Redesigning a nanobody against an EthD family reductase

The surface this nanobody covers has two parts. One is a helical stretch where acidic and polar side chains surround a tryptophan and an isoleucine. The other is the end of a second helix and the loop that follows it. The target is an EthD family reductase from a Rhodospirillaceae bacterium. Every structure and binding effect here is computed, not measured.

Target sequence: MSENILVVLTNPVAGKEDEFNDWYSNIHIQEICQLSGFKSAQRFKLGDAQMGPGGAHGYLAIYEIDGDPAAALEALKAARPDLNMTDALDRDTTSVLTFGAITAKVTAS

Starting nanobody: EVQLQASGGGFVQPGGSLRLSCAASGATSGTYAMGWFRQAPGKEREFVSAIALGGGETHYYADSVKGRFTISRDNSKNTVYLQMNSLRAEDTATYYCAWFIKESRGKLKTYWGQGTQVTVSS

Predicted starting complex, target first:
């Protein structure tokens, strides 16, 4: 388990979900994952089973960071002008956060 | 509209080589990426390789093909190639090319080729 992760919560623009997913899954996730400071990536869709009302985001991407999160974020900022970005991404609801592990990974026996 | 014609598949022994081609025609202005995906019977389609055209040309490869496959393109012919060397039985699949195009008003659309079969068997 990486000690640090980047968490990206997103929504498609209404009516553009297929375009959003085609872009994100087929090319965008590769573009981000190959930046300095990232070592893996996976996308998730909000599931049907929830403990309560659904969340505010329909989609999640988790990237494992290799090394310093600040350096990884600087690489992302430096790359942003060259990234291929879709108008199908709702920028107003996008949340980008880093988290660091505070425990060892615990697995079920 | 964009139409893609993929070719170059075939039967090859393990360790052999094939070169796939995919020619795009139609409204290809706005292309921001092009690449190859594959699908074996009963499996999900998986990423193989792509060229992204943002700020320069960047080549991406799935871990399973790094060092064996090389993607390239000829912009004057609107064609992307996949050189596949050191082929293995697990590379057997239908290979699909894709063009990723930014159309009017910033709409992104993916176009898919019809597929070309690659079979690696002794």
């Amino acid at each position: 388990m990486s000690e640090n992760i980047l968490v990206v919560l997103t929504n498609p623009v209404a009516g553009k979900e297929d375009e959003f997913n085609d872009w994100y899954s087929n090319i965008h996730i590769q573009e981000i994952c190959q930046l300095s400071g990232f070592k893996s990536a996976q996308r998730f869709k909000l599931g049907d089973a929830q403990m309560g009302p659904g969340g505010a985001h329909g989609y999640l991407a988790i990237y494992e960071i290799d090394g310093d999160p600040a350096a990884a974020l600087e690489a992302l900022k430096a790359a942003r002008p060259d990234l291929n970005m879709t108008d199908a991404l709702d920028r107003d609801t996008t949340s980008v956060l880093t988290f660091g592990a505070i425990t060892a990974k615990v697995t079920a026996s | 509209e964009v139409q893609l014609q993929a070719s170059g598949g075939g039967f090859v022994q393990p360790g052999g080589s094939l070169r796939l081609s995919c020619a795009a025609s139609g409204a290809t202005s706005g292309t921001y990426a092009m690449g190859w995906f594959r699908q074996a019977p009963g499996k999900e389609r998986e990423f193989v390789s792509a060229i992204a055209l943002g700020g320069g040309e960047t080549h991406y490869y799935a871990d399973s093909v790094k060092g064996r496959f090389t993607i390239s393109r000829d912009n004057s012919k609107n064609t992307v190639y996949l050189q596949m060397n050191s082929l293995r039985a697990e590379d057997t699949a239908t290979y699909y090319c894709a063009w990723f195009i930014k159309e009017s008003r910033g709409k992104l659309k993916t176009y898919w080729g019809q597929g070309t079969q690659v079979t690696v068997s002794s």

Positions count straight along each chain, without antibody numbering. At the start, the binder's CDR1 loop lies on target I27 and N84, and its framework rests against target N26, Q30, E31 and Q34. CDR3 reaches target E19, W23, N26 and T86, while CDR2 makes only light contact. Each step edits the binder and is compared with the baseline, the best design so far.

1. Engineered into the baseline, G to M at position 55 is predicted to loosen binding. This CDR2 glycine only grazes target D82, and with methionine the model cannot place the binder reliably. A greasy side chain may be a poor neighbor for an aspartate, though the old contact is too faint to settle the cause. The baseline stays.

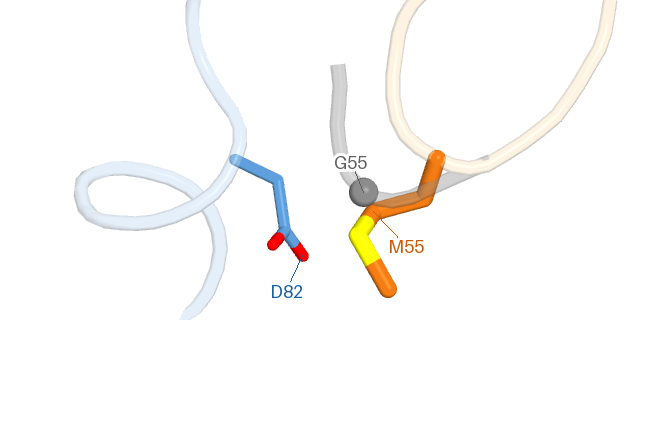
G to M at position 55 beside target D82, with the old side chain in gray, the new one in orange and target residues in blue. Throughout, dashed lines are the polar contacts of just the one model drawn; the text follows the consensus of the predictions, so the two can differ.

2. Here's what A to P at position 52 and G to Y at position 55 do to this binder: they lower predicted affinity. In CDR2, A52 brushes target I27 and E31, and G55 brushes target D82. The variant has no dependable pose. Proline restricts the backbone and tyrosine adds a large ring, so either could disturb the loop. Neither is kept.

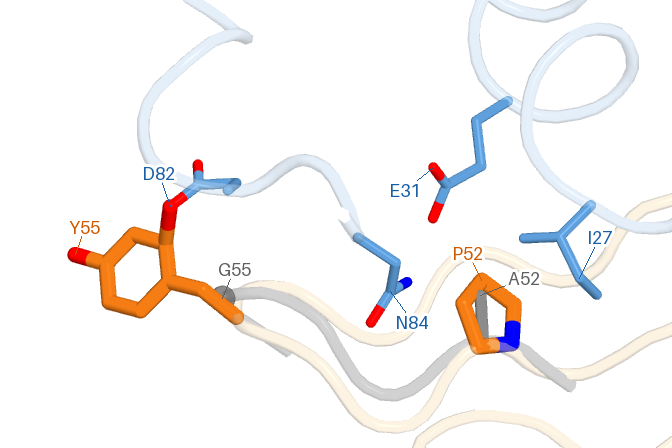
A to P at position 52 and G to Y at position 55, with target I27, E31, D82 and N84.

3. Per the model, G to S at position 54 with F to L at position 100 greatly impairs recognition of the target. G54 in CDR2 sits lightly against target D82 and N84, while F100 in CDR3 packs against target N26. Leucine lacks the flat ring that can lie against an amide, which may matter, but the new pose is uncertain and the serine could also be responsible. Both are dropped.

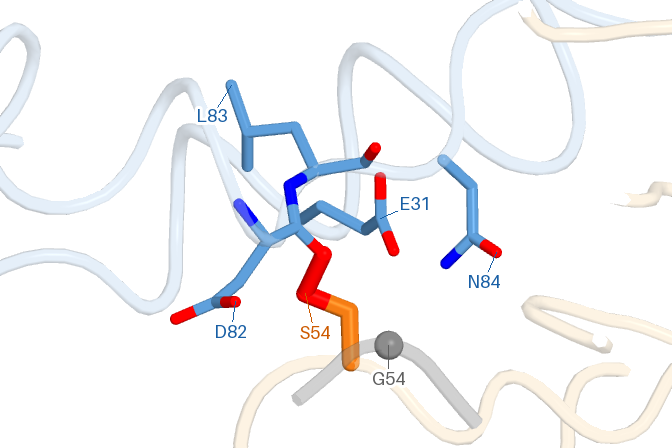
G to S at position 54, with target E31, D82, L83 and N84.

4. Introduced into the baseline, K to R at position 107 leaves predicted binding about the same. This CDR3 residue rests on target E19 before and after. Both side chains are long and positive, so they plausibly serve equally well beside a glutamate. With no clear gain, lysine stays.

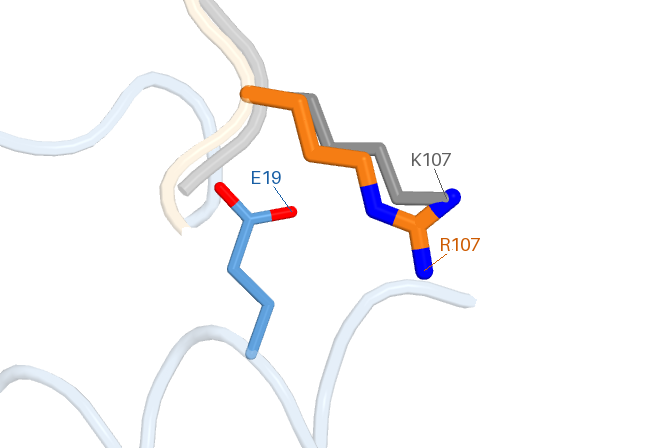
K to R at position 107, next to target E19.

5. Swapping Y to I at position 32 and T to S at position 110 lowers predicted affinity. Y32 in CDR1 lies against target I27 and N84, and T110 in CDR3 skims target D22 and N26. No convincing complex emerges. Isoleucine cannot reproduce tyrosine's broad ring, and serine gives up threonine's methyl group, but their effects cannot be separated. The baseline is unchanged.

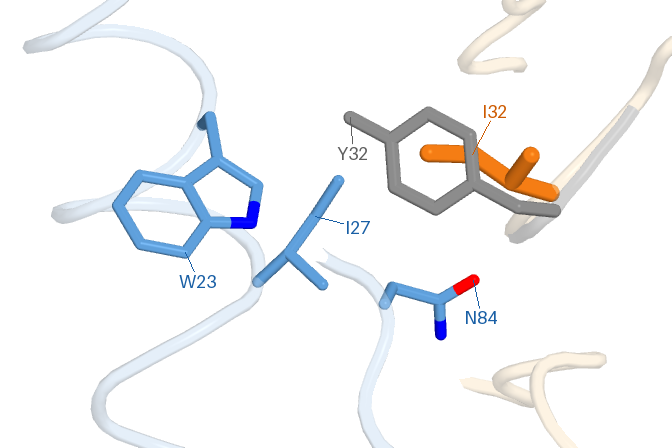
Y to I at position 32, with target W23, I27 and N84.

6. In the model, G to T at position 54 with L to W at position 108 severely weakens recognition. L108 in CDR3 makes a backbone hydrogen bond to target E19 and nestles against target W23 and T86. The variant finds no clear docking position. Tryptophan may be too bulky for that spot, or branched threonine may crowd CDR2 near target D82 and N84. Both edits are discarded.

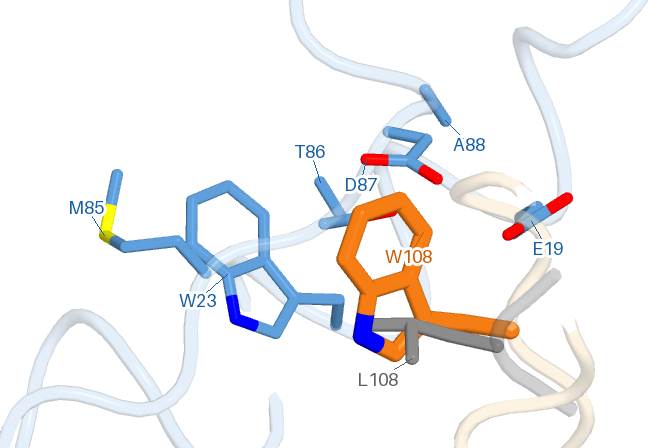
L to W at position 108, laid onto the baseline's pose, with target E19, W23, M85, T86 and D87.

7. Built into the baseline, T to I at position 110 is predicted to loosen binding sharply. The threonine has only slight contact with target D22 and N26, yet replacing it alone leaves the pose unresolved. Isoleucine puts hydrocarbon where a hydroxyl was, which suggests these polar neighbors favor a small partner that can hydrogen bond. Threonine stays.

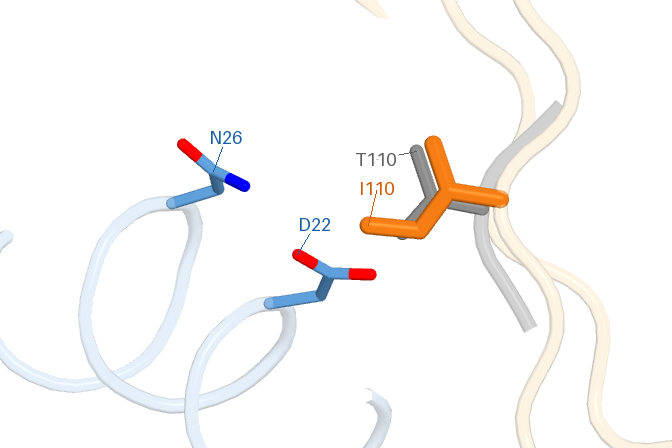
T to I at position 110, with target D22 and N26.

8. Here's what Y to T at position 32 and T to K at position 110 do: they cut predicted affinity steeply. The ring that covered target I27 and N84 is gone, and the model no longer settles on a pose. Lysine might seem a good match for target D22, but any benefit is outweighed in this pair, perhaps by its length or by the missing tyrosine. Neither edit carries forward.

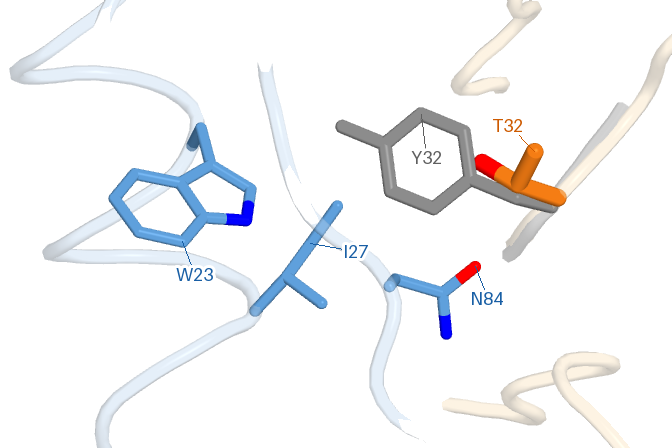
Y to T at position 32, with target W23, I27 and N84.

9. Per the model, A to V at position 33 with F to L at position 100 badly impairs recognition. A33 in CDR1 fits against target I27, and F100 against target N26, the adjacent helix residue. Valine may crowd one contact while leucine underfills the other, though there is no trustworthy pose to check. As in step 3, the leucine is not tested alone. The baseline holds.

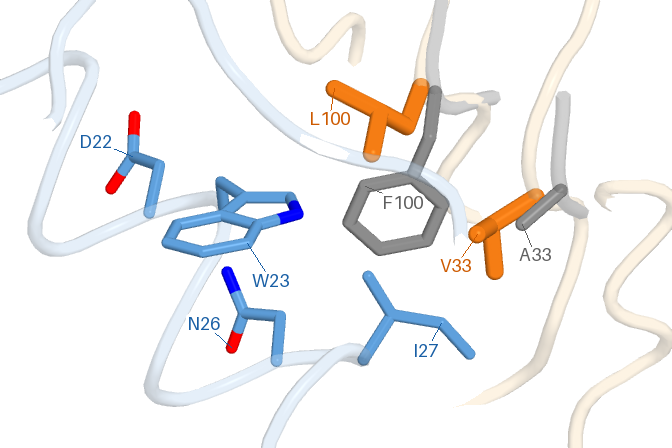
F to L at position 100 and A to V at position 33, laid onto the baseline's pose, with target D22, W23, N26 and I27.

10. Added to the baseline, G to Y at position 54 and K to H at position 107 are expected to loosen binding greatly. The binder's placement becomes uncertain. Tyrosine may need more room than glycine occupied by target D82 and N84, and histidine offers target E19 a shorter, mostly neutral side chain. Both are set aside.

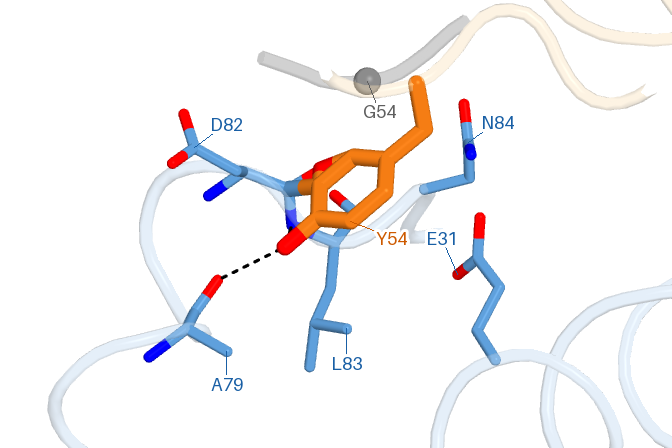
G to Y at position 54, with target E31, A79, D82, L83 and N84.

11. Changing G to A at position 54 and L to M at position 108 raises predicted affinity. A54 has the same light contact with target D82 and N84 as glycine did. M108 retains the backbone hydrogen bond to target E19 and the packing on W23 and T86, and it also reaches target N84 and M85. A flexible, unbranched side chain seems able to follow this loop more closely than leucine. The new contacts point to methionine, but alanine could contribute by steadying CDR2. The pair becomes the baseline.

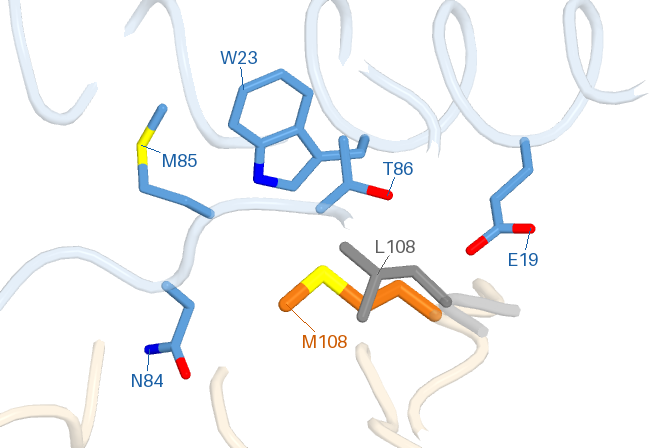
L to M at position 108, with target E19, W23, N84, M85 and T86.

12. According to the model, A to R at position 52 with A to Y at position 54 strongly impairs recognition. These alanines just reach the target, A52 at E31 and A54 at D82 and N84. With both enlarged, no reliable pose remains. Arginine could in principle pair with E31, but this part of CDR2 may lack room for such bulk. Both alanines stay.

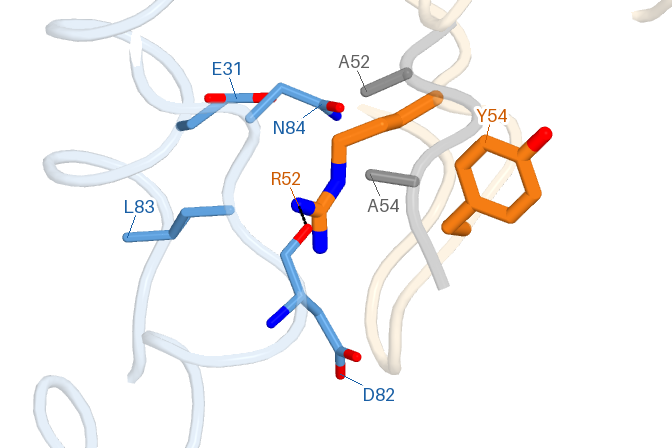
A to R at position 52 and A to Y at position 54, with target E31, D82, L83 and N84.

13. Engineered into the baseline, A to G at position 52 and G to P at position 55 loosen predicted binding by a wide margin. The old contacts with target E31 and D82 are faint, and the variant cannot be positioned with confidence. Glycine frees the backbone and proline locks it, so a change in CDR2's shape is a plausible cause. Neither is retained.

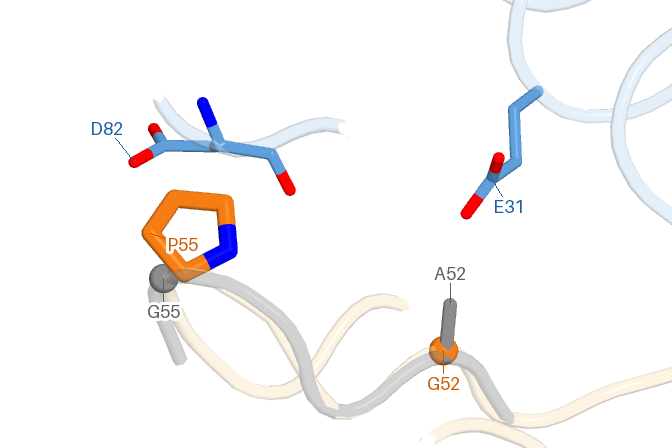
G to P at position 55 and A to G at position 52, laid onto the baseline's pose, with target E31 and D82.

14. Here's what G to P at position 55 and K to R at position 109 do: they lower predicted affinity drastically. K109 in CDR3 only grazes target D22, as G55 does target D82, and the new complex is poorly defined. Arginine preserves the charge, which makes the proline shared with step 13 the likelier suspect, without proving it. The baseline stands.

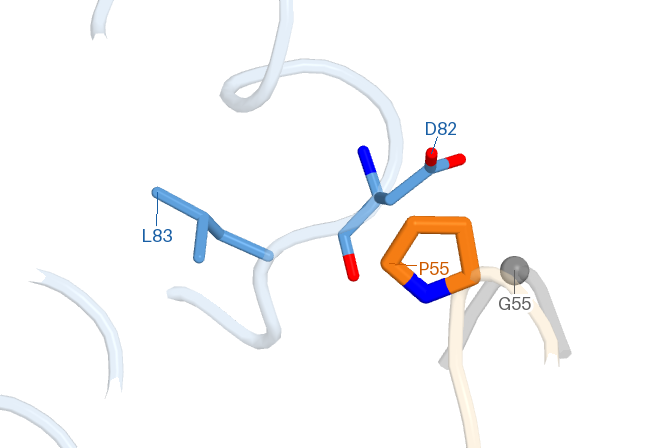
G to P at position 55, laid onto the baseline's pose, with target D82 and L83.

15. Per the model, G to R at position 55 enhances recognition of the target. Where glycine hardly met target D82, arginine packs against both A79 and D82. Elsewhere, binder K102 gains a hydrogen bond to the backbone of target M85, and binder T110 loses one to target D22. Methionine is also long but fared worse in step 1, so positive charge near this acidic helix end is probably what helps, although the baselines differ. R55 joins the baseline.

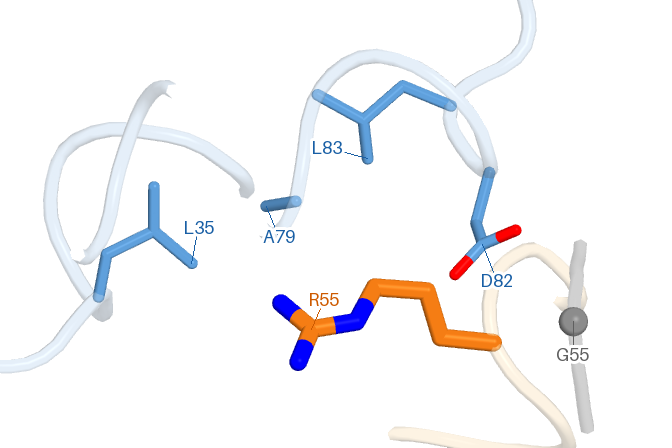
G to R at position 55, with target L35, A79, D82 and L83.

16. Placed in the baseline, L to I at position 53 and G to R at position 56 are predicted to tighten binding. Neither CDR2 position had a consistent target contact. Now I53 makes a backbone hydrogen bond to target N84, and R56 lies against target D82 and forms a salt bridge with it. Binder A54 also settles onto D82, binder R55 shifts its packing from D82 to target P81, and binder Y61 gains a backbone hydrogen bond to target Q34. In exchange, binder Y32 leaves target I27 and binder Y60 leaves target Q30. Charge pairing is an appealing explanation, but isoleucine may also help position the loop. Both are kept.

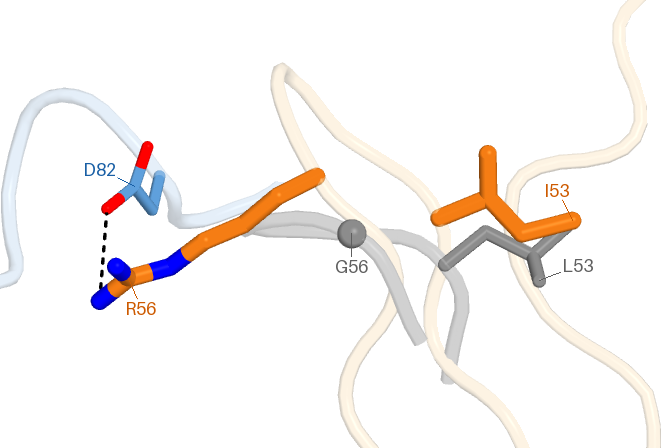
G to R at position 56 and L to I at position 53, with target D82.

17. Changing T to I at position 58 and K to N at position 107 raises predicted affinity. T58 in CDR2 had no lasting contact, whereas I58 rests against target D82. Binder R55 also gains a backbone-to-backbone hydrogen bond with target P81. Position 107 by now only skims target E19, with either side chain, so the contacts reveal no role for asparagine. Isoleucine may help seat CDR2, though neither edit is tested alone. Both enter the baseline.

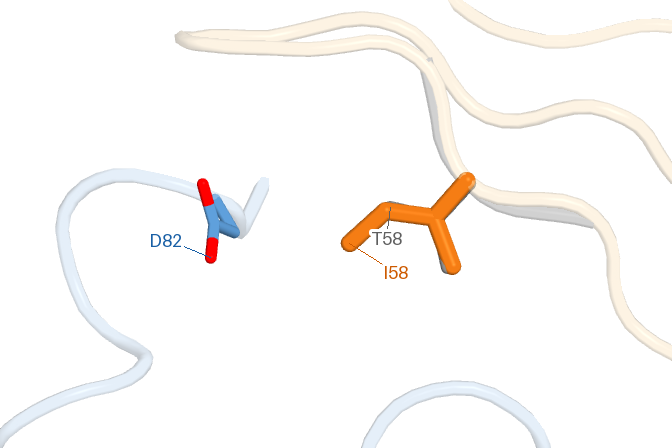
T to I at position 58, next to target D82.

The design from step 17 is the best overall, predicted to bind far better than the start and with a confidently modelled interface. It carries I53, A54, R55, R56, I58, N107 and M108.

Final nanobody: EVQLQASGGGFVQPGGSLRLSCAASGATSGTYAMGWFRQAPGKEREFVSAIAIARREIHYYADSVKGRFTISRDNSKNTVYLQMNSLRAEDTATYYCAWFIKESRGNMKTYWGQGTQVTVSS

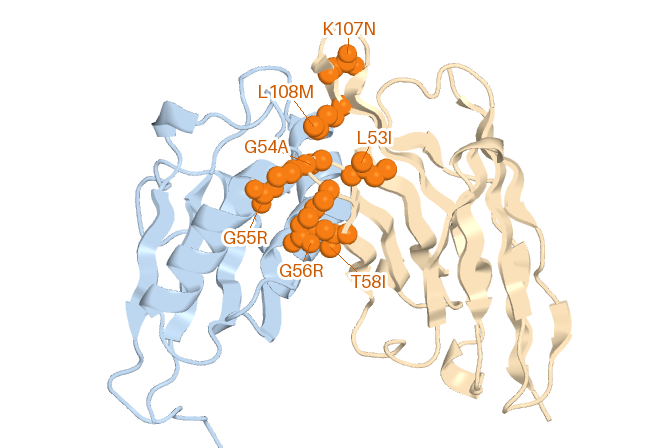
The whole final complex, with the target in pale blue, the binder in pale orange and the side chains that differ from the start as orange spheres.

So what does this target want? The predictions favor a CDR2 that gathers around target D82. In the final model, binder R55 and R56 both form salt bridges to it, A54 and I58 pack against it, and the backbone at 53 and 55 hydrogen bonds to target N84 and P81. In CDR3, they favor a flexible hydrophobic side chain at 108, where methionine spans target E19, W23 and N84 through T86. They also favor small, polar threonine at 110, which hydrogen bonds to target D22 in the final model. Position 107 looks more forgiving.

The remaining interface is largely aromatic. Binder Y32 covers target W23 and N84, while F100 covers target N26 and I27, with little A33 also against I27. Framework F37, F47, Y60 and W112, untested here, line the helix from target N26 to Q34.

The clearest things to avoid are isoleucine at 110 and methionine at 55, each predicted to weaken binding on its own. Paired edits also argue, less firmly, against proline in CDR2, bulk at 52 or 54, valine at 33, tryptophan at 108, and giving up the rings at 32 and 100.